The starting design is a 125-residue nanobody set against a phosphohistidine phosphatase from Gallaecimonas.

Target sequence: MQILVMRHGEAEPQITHDAERRLTALGQQQAQAQGQWLKSLGWTPDALWVSTYLRAQQTAEQTLRALDAHPKRLVLPELTPDGNAGAVADLVAASPEIERLLIVSHMPLVSYLVEKLVPGEVPMAFATAQIVVIDIEDGKAKVSLRQLSSVD

Starting nanobody: QVQLVESGGGSVQAGGSLRLSCAASGSTSNIDRYGWFRQAPGKEREGVAALRAGNQRTYYANSVKGRFTVSLDNAKNTVYLQMNSLKPEDTALYYCAALLLRSPGKGTYKGSLYWGQGTQVTVSA

Predicted starting complex, target first:
Amino acid sequence: MQILVMRHGEAEPQITHDAERRLTALGQQQAQAQGQWLKSLGWTPDALWVSTYLRAQQTAEQTLRALDAHPKRLVLPELTPDGNAGAVADLVAASPEIERLLIVSHMPLVSYLVEKLVPGEVPMAFATAQIVVIDIEDGKAKVSLRQLSSVD
Amino acid sequence: QVQLVESGGGSVQAGGSLRLSCAASGSTSNIDRYGWFRQAPGKEREGVAALRAGNQRTYYANSVKGRFTVSLDNAKNTVYLQMNSLKPEDTALYYCAALLLRSPGKGTYKGSLYWGQGTQVTVSA
């Protein structure tokens, strides 16, 4: 099983509700670049899990469009900034049929999620649109790559 | 909304058996999967077993394979965890979870994850 944990792209400042913050033009380009990078590797998700928040949904949409991918999409409240990284890790454990999972979420949740999925991993900050690649084989998980977006 | 109520926990000696139940009520027709999880004192919650409601495929953590069995009674909306050959290391608070899916169409699902309150299992040496 391979899991790609992605922080949303750059977003506009909060005006009224944090959940309604949109990606900036730069944030959209950051996500497009990550999708193009994944396409160049021949990688495609069979599942997408994404936060209810608009900026995460827009990040996922731009990434999948550039990748030309059409995975089963699951929107989860547990992937919001105040969500439950432990519950997300539990759902991963309950979803062994998924081979290639893309998760799009927020700081700090993405850092906690990597720690939950890879015991002993030191929590590190994500840049906007950054992807952390986790390989799980025979119940053993490791971080194999930390990919910054080529657009900053 | 779905409500989950666990029952059947208790104290047993090592080598004993227990059967946990998780009764689901409310909008149960949209349940995609059930999961059993446990949390021992001072440890993080871990997955124990899962069941896909649509095809009843089962999945187990390596630590419980061959000892625990998950099953579903669709008529009662109740998932069970049969725990055999219990060890002191199985001592934990056991939680039931359910993932509900709603589809507005177009290959997108809105997921809602519901948790029970947990039931205590204590296995003495």
């Amino acid at each position: 099983m391979q899991i790609l944990v992605m922080r949303h792209g750059e977003a506009e400042p909060q005006i009224t509700h944090d959940a309604e913050r949109r990606l900036t033009a730069l944030g959209q380009q950051q996500a497009q670049a990550q999708g193009q990078w994944l396409k160049s590797l021949g990688w495609t998700p069979d599942a997408l899990w994404v936060s209810t928040y608009l900026r995460a949904q827009q990040t996922a949409e731009q990434t999948l469009r550039a990748l030309d991918a059409h995975p089963k999409r699951l929107v989860l409240p547990e992937l919001t900034p105040d969500g439950n990284a432990g519950a997300v890790a539990d759902l991963v454990a309950a979803s062994p049929e998924i081979e290639r999972l893309l998760i799009v979420s927020h700081m700090p949740l993405v850092s906690y999620l990597v720690e939950k999925l890879v015991p002993g991993e030191v929590p590190m900050a994500f840049a906007t649109a950054q992807i952390v690649v986790i390989d799980i084989e025979d119940g053993k998980a490791k971080v194999s790559l930390r990919q910054l977006s080529s657009v900053d | 909304q779905v409500q989950l109520v666990e029952s059947g926990g208790g104290s047993v000696q090592a080598g004993g058996s227990l059967r946990l139940s998780c009764a689901a009520s409310g909008s149960t027709s949209n349940i995609d999967r059930y999961g059993w999880f446990r949390q021992a004192p001072g440890k993080e919650r871990e997955g124990v077993a899962a069941l896909r409601a649509g095809n009843q495929r089962t999945y187990y953590a390596n630590s419980v394979k061959g000892r625990f069995t998950v099953s579903l009674d669709n008529a009662k909306n109740t998932v069970y965890l049969q725990m055999n050959s219990l060890k002191p290391e199985d001592t934990a608070l056991y939680y039931c979870a359910a993932l509900l899916l709603r589809s507005p169409g177009k290959g997108t699902y809105k997921g809602s994850l519901y948790w029970g309150q947990g039931t205590q299992v204590t296995v003495s040496a």

Numbering runs sequentially along each chain, without an antibody scheme. The binder's CDR3 loop lies along a target strand, where Gly107, Tyr109 and Gly111 make backbone hydrogen bonds with the target's Arg73 and Val75. Binder Arg33 and Arg52 form salt bridges with target Glu97, while framework residues Phe37 and Trp115 rest on target Asp90. All structures and outcomes here are computed predictions, not measurements.

## Design 1

Q: Is Arg33Glu + Tyr59Trp + Gly107Glu predicted to strengthen or weaken binding?

A: To weaken it greatly, with no reliable pose. Binder Arg33 normally hydrogen-bonds to target Ala94 and Ser95 and pairs with Glu97. A glutamate there could repel Glu97, though the other mutations may contribute.

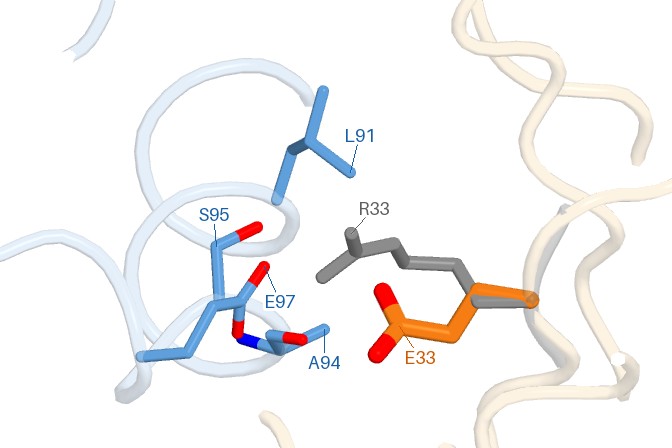
Arg33Glu on the earlier pose near target Ala94, Ser95 and Glu97, with the old side chain gray, the new orange and target residues blue. These views use one predicted model apiece and draw its polar contacts as dashes; some don't hold up in repeat predictions, and the text doesn't count them.

## Design 2

Q: Is Ala50Glu + Gly107Tyr + Thr108Lys expected to outperform the running best?

A: No, it falls far short, and its placement is uncertain. Binder Ala50 and Thr108 ordinarily touch target Ala94 and Arg73. Glutamate may crowd the former and lysine repel the latter, but neither is tested alone.

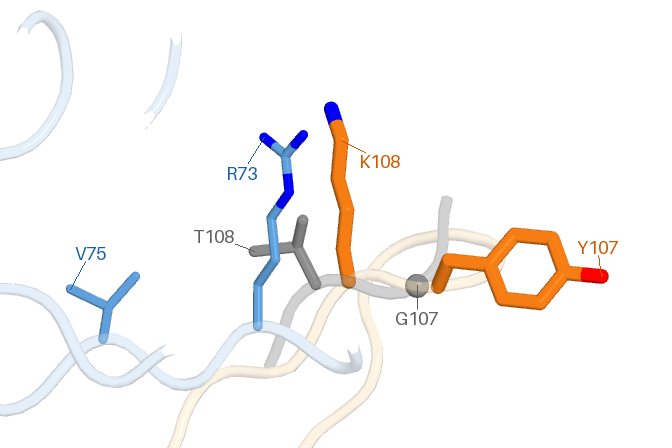
Gly107Tyr + Thr108Lys on the earlier pose, beside target Arg73 and Val75.

## Design 3

Q: Would Gly111Leu hurt predicted binding?

A: Yes, badly, and no dependable complex emerges. Binder Gly111 bonds backbone to backbone with target Val75. Glycine's lack of a side chain probably lets the chains approach closely enough.

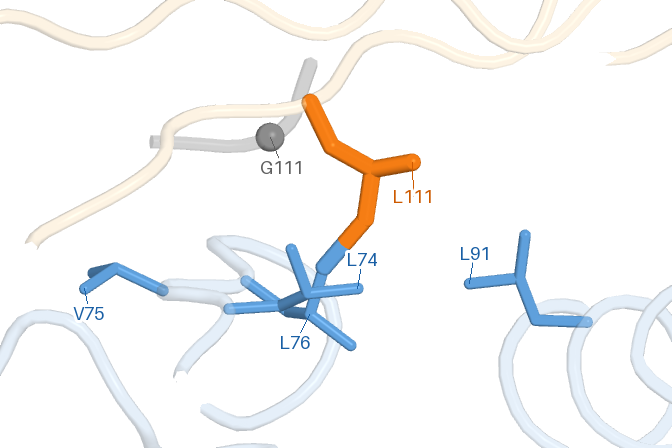
Gly111Leu among target Leu74, Val75, Leu76 and Leu91.

## Design 4

Q: Would Tyr59Asn + Tyr109Glu + Gly111Asn be preferred for engaging the target?

A: No, the running best is predicted to bind far better. The variant has no trustworthy pose. It removes the binder rings resting on target Pro96 and Lys72 and also replaces Gly111, so several causes are plausible.

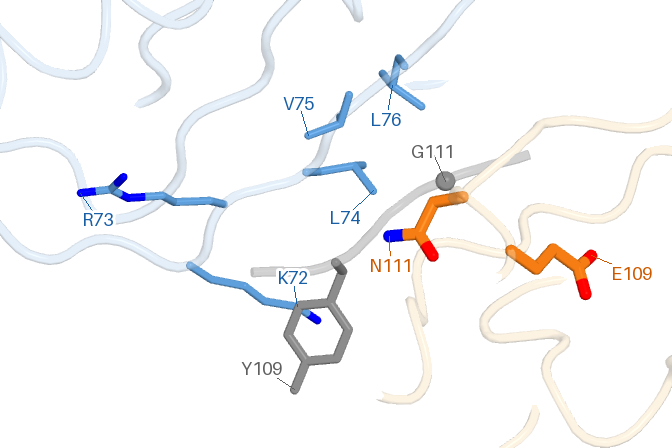
Tyr109Glu + Gly111Asn on the earlier pose, along target Lys72 to Leu76.

## Design 5

Q: Does Leu101Glu + Gly107Asn reduce the binder's modelled hold?

A: No, the hold becomes much firmer, and this is the new running best. Binder Leu101 only grazes target Lys72 and Leu74, whereas Glu101 forms a salt bridge with the lysine and packs against the leucine. Asn107 keeps the backbone bond to target Arg73, adds a hydrogen bond to Pro71's backbone and leans on Lys72. Both polar side chains seem suited to this patch, and either could drive the gain.

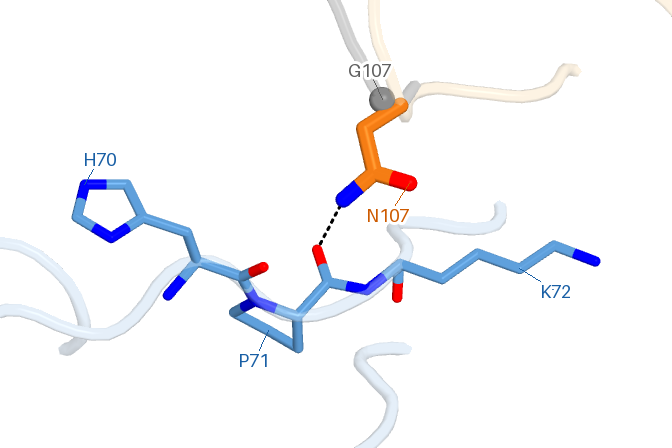
Gly107Asn beside target His70, Pro71 and Lys72.

## Design 6

Q: Is Gly111Ala predicted to be a poorer binder than the running best?

A: Yes, far poorer. Ala111 touches target Leu74 but loses the backbone bond to Val75. Binder Glu101 and Leu113 lose their packing on target Leu74 and Glu78, despite new contacts for binder Phe37. Even a methyl group appears to disturb the strand pairing.

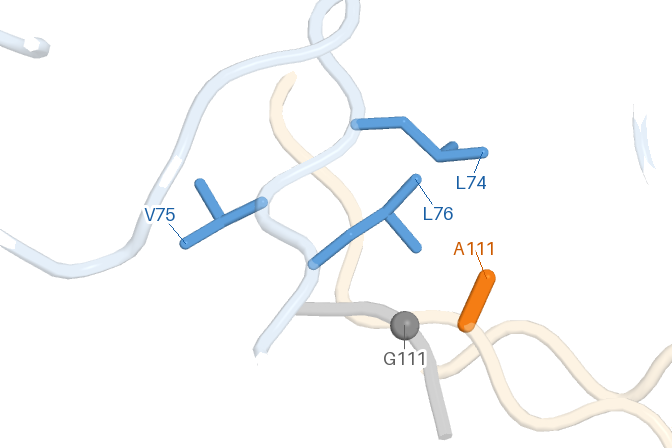
Gly111Ala against target Leu74, Val75 and Leu76.

## Design 7

Q: Is Arg33Lys + Leu99Phe + Glu101Phe predicted to strengthen or weaken binding?

A: To weaken it sharply, leaving the pose unresolved. Lysine keeps Arg33's charge but offers fewer hydrogen-bonding options. Phe101 cannot form a salt bridge with target Lys72, and Phe99 may crowd target Leu91. Their effects cannot be separated.

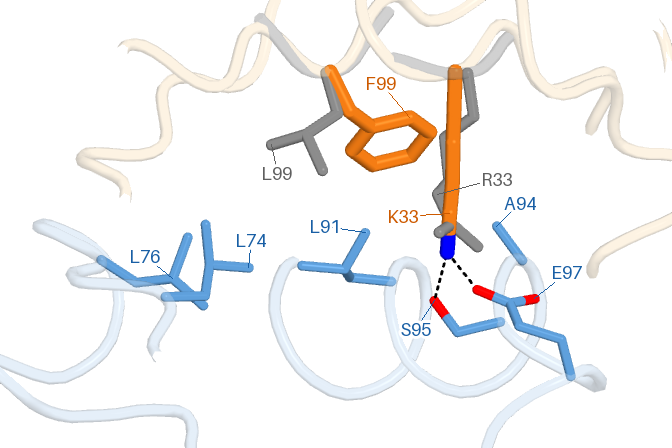
Arg33Lys + Leu99Phe near target Leu91, Ala94, Ser95 and Glu97.

## Design 8

Q: Is Asp32Ser + Arg52Tyr expected to outperform the running best?

A: No, it does much worse. Binder Asp32 has a salt bridge with target Lys72, while Ser32 makes no lasting contact. Tyr52 trades the salt bridge with target Glu97 for a hydrogen bond and packing, and binder Arg33 loses its bond to Ala94. Lost charge pairing may explain part of the drop.

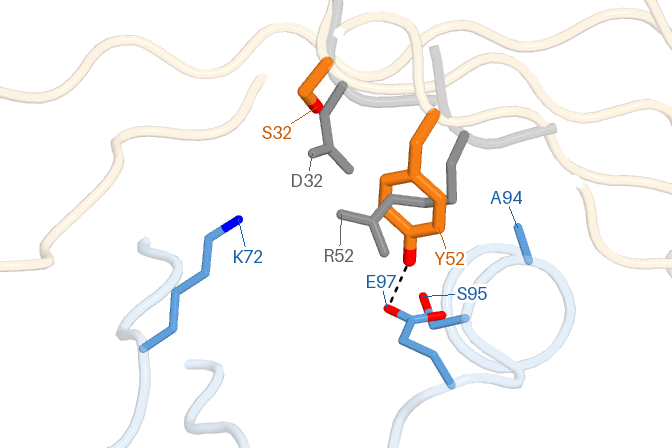
Asp32Ser + Arg52Tyr with target Lys72, Ala94, Ser95 and Glu97.

## Design 9

Q: Would Leu99Ala + Glu101Thr hurt predicted binding?

A: Yes, severely, and the binder cannot be placed with confidence. Both side chains shrink, probably giving up Leu99's hydrophobic contact with target Leu91 along with Glu101's salt bridge to Lys72.

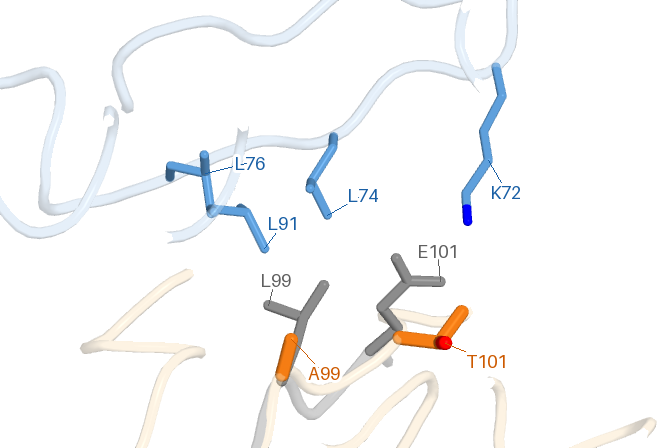
Leu99Ala + Glu101Thr on the earlier pose, near target Lys72, Leu74 and Leu91.

## Design 10

Q: Would Arg52Gln + Tyr59Asp + Leu99Val be preferred for engaging the target?

A: No, the prediction strongly favors the running best and finds no convincing pose for the variant. Binder Tyr59 lies against target Pro96 and Glu97. Aspartate would put negative charge there just as Arg52's positive charge disappears, and Val99 may also fall short of target Leu91.

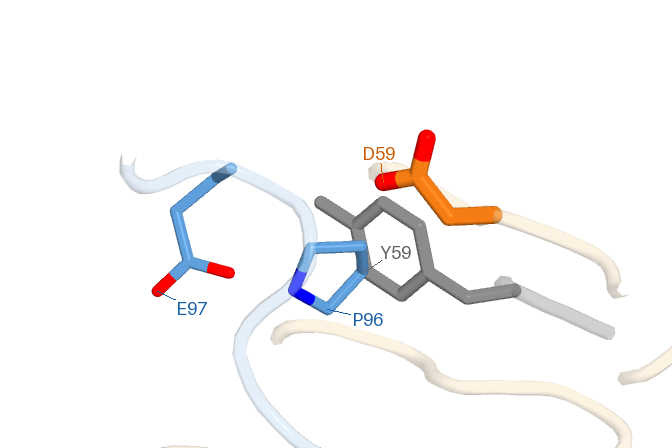
Tyr59Asp beside target Pro96 and Glu97.

## Design 11

Q: Does Lys110Leu reduce the binder's modelled hold?

A: No, the hold becomes firmer, and the mutation joins the running best. Binder Lys110 merely brushes target Leu74 and Val75, while Leu110 packs against Val75. A nonpolar side chain likely suits that valine better than a charged one.

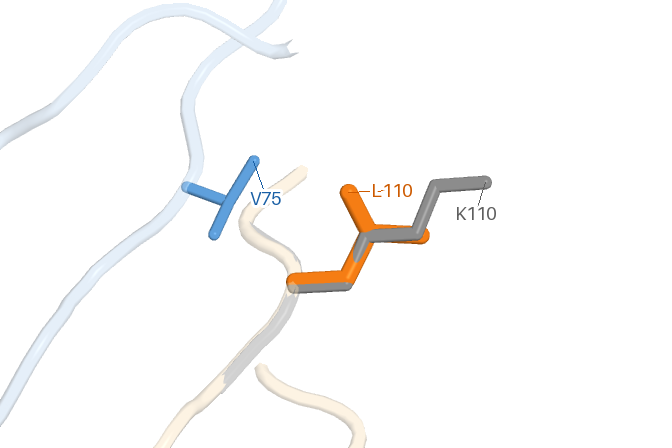
Lys110Leu next to target Val75.

## Design 12

Q: Is Arg102Leu + Lys106Pro predicted to be a poorer binder than the running best?

A: No, it is about equivalent, and the running best stays. Neither position contacts the target consistently, before or after. Binder Asn107 gains a hydrogen bond to the backbone of target His70, without evident benefit.

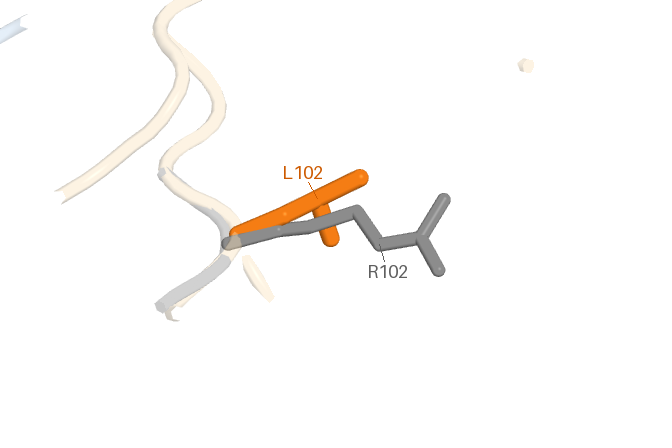
Arg102Leu, with no target residue close enough to draw.

## Design 13

Q: Is Glu101Asp + Gly111Leu predicted to strengthen or weaken binding?

A: To weaken it considerably, with no credible pose. The shorter aspartate might struggle to reach target Lys72, but Gly111Leu alone was already very damaging, so little can be learned about Asp101.

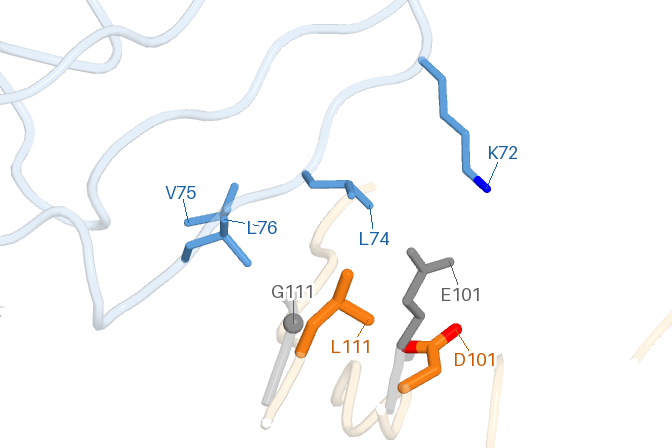
Glu101Asp + Gly111Leu near target Lys72, Leu74, Val75 and Leu76.

## Design 14

Q: Is Leu113Tyr expected to outperform the running best?

A: No, it trails by a wide margin. Binder Leu113 nestles against target Glu78 and Ala87, but Tyr113 finds no stable contact. The binder shifts, losing its Asp32 and Arg45 salt bridges to target Lys72 and Asp90, and Ala50's contact with Ala94. The ring is probably too large for this spot.

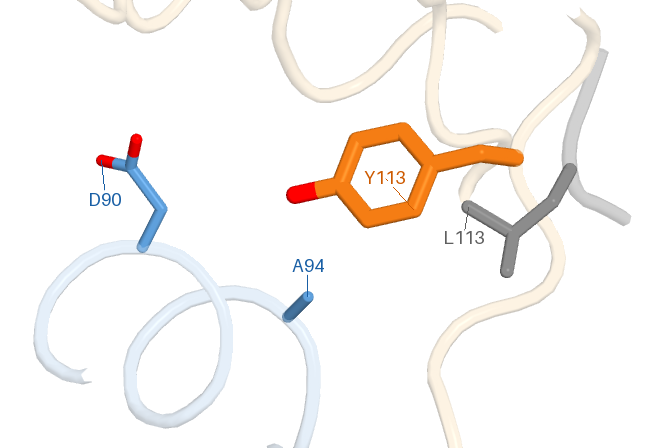
Leu113Tyr, with the old binder laid onto the new pose, near target Asp90 and Ala94.

## Design 15

Q: Would Arg52Ile + Ser103Pro + Pro104Leu hurt predicted binding?

A: No, it should help, and all three carry forward. Ile52 packs against target Glu97 in place of a salt bridge, so that charge pair is evidently dispensable here. Leu104 reaches target Val75, which Pro104 did not, and binder Leu113 gains contact with target Leu91. Position 103 stays clear of the target. Added hydrophobic packing is a plausible explanation, though no mutation is isolated.

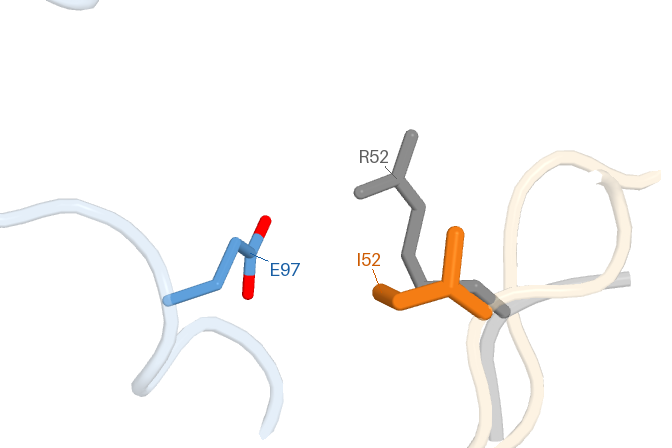
Arg52Ile beside target Glu97.

## Design 16

Q: Would Asp32Trp + Thr108Asp + Gly111Met be preferred for engaging the target?

A: No, it is predicted to bind far worse, in no well-defined position. Trp32 cannot keep the salt bridge with target Lys72, and Met111 probably obstructs pairing with Val75. Any effect of Asp108 near target Arg73 is obscured.

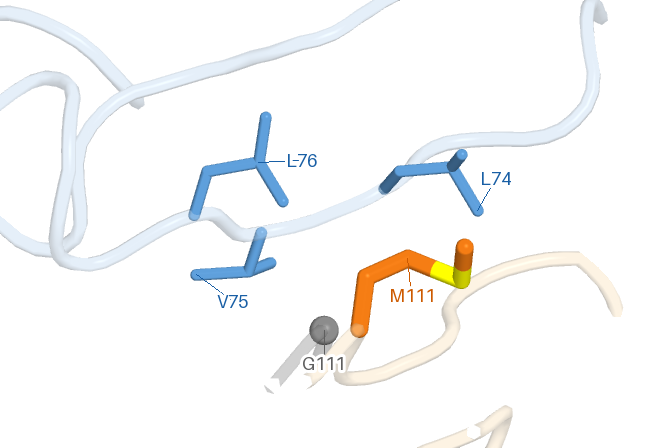
Gly111Met by target Leu74, Val75 and Leu76.

## Design 17

Q: Does Asp32Tyr + Gly111Trp + Leu113Trp reduce the binder's modelled hold?

A: Yes, drastically, and the pose is again uncertain. Large rings replace the acid facing target Lys72, the glycine against Val75 and the leucine touching Glu78, Ala87 and Leu91. Crowding is a likely contributor.

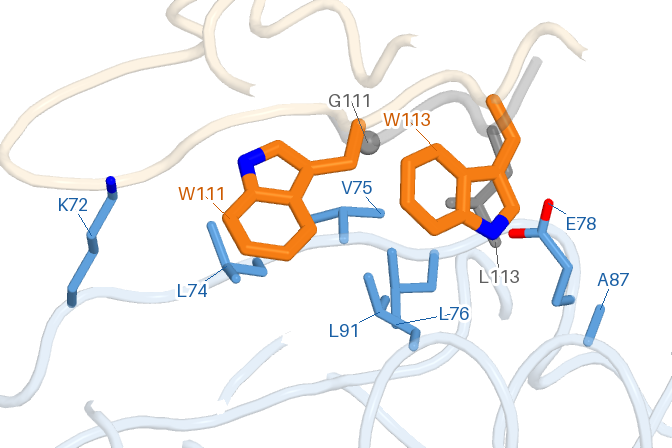
Gly111Trp + Leu113Trp near target Leu74, Val75, Glu78, Ala87 and Leu91.

## What the target wants

Design 15 is the overall best, with a confidently modelled interface and much better predicted binding than the start. It carries Arg52Ile + Leu101Glu + Ser103Pro + Pro104Leu + Gly107Asn + Lys110Leu.

Final sequence: QVQLVESGGGSVQAGGSLRLSCAASGSTSNIDRYGWFRQAPGKEREGVAALIAGNQRTYYANSVKGRFTVSLDNAKNTVYLQMNSLKPEDTALYYCAALLERPLGKNTYLGSLYWGQGTQVTVSA

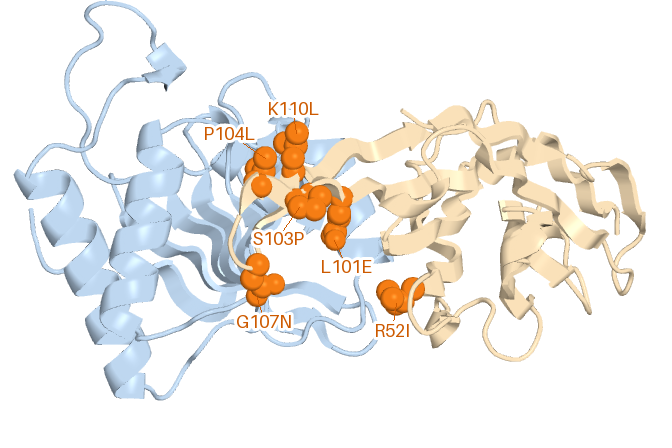
The final complex, with the target pale blue, the binder pale orange and side chains that differ from the start as orange spheres.

The predictions favor a CDR3 whose residues 107, 109 and 111 pair backbone to backbone with target Arg73 and Val75. Glycine at 111 is the clearest preference, since alanine and leucine each fare badly alone. Leucine at binder position 110 helps cover target Val75, and leucine at 113 fits where tyrosine does not.

Other preferences rest on combined mutations and are less certain. The favored binder surrounds target Lys72 with acidic Asp32 and Glu101, plus Asn107 and Tyr109. It keeps Arg33 facing target Glu97, Tyr59 on Pro96, Leu99 on Leu91 and Leu104 on Val75, while position 52 can be hydrophobic. Framework residues Phe37, Arg45 and Trp115 meet target Asp90, and Glu44 pairs with Lys116.

The predictions argue against any side chain at 111 and aromatic bulk at 113, and more tentatively against losing the acids near target Lys72 or adding acids near Glu97.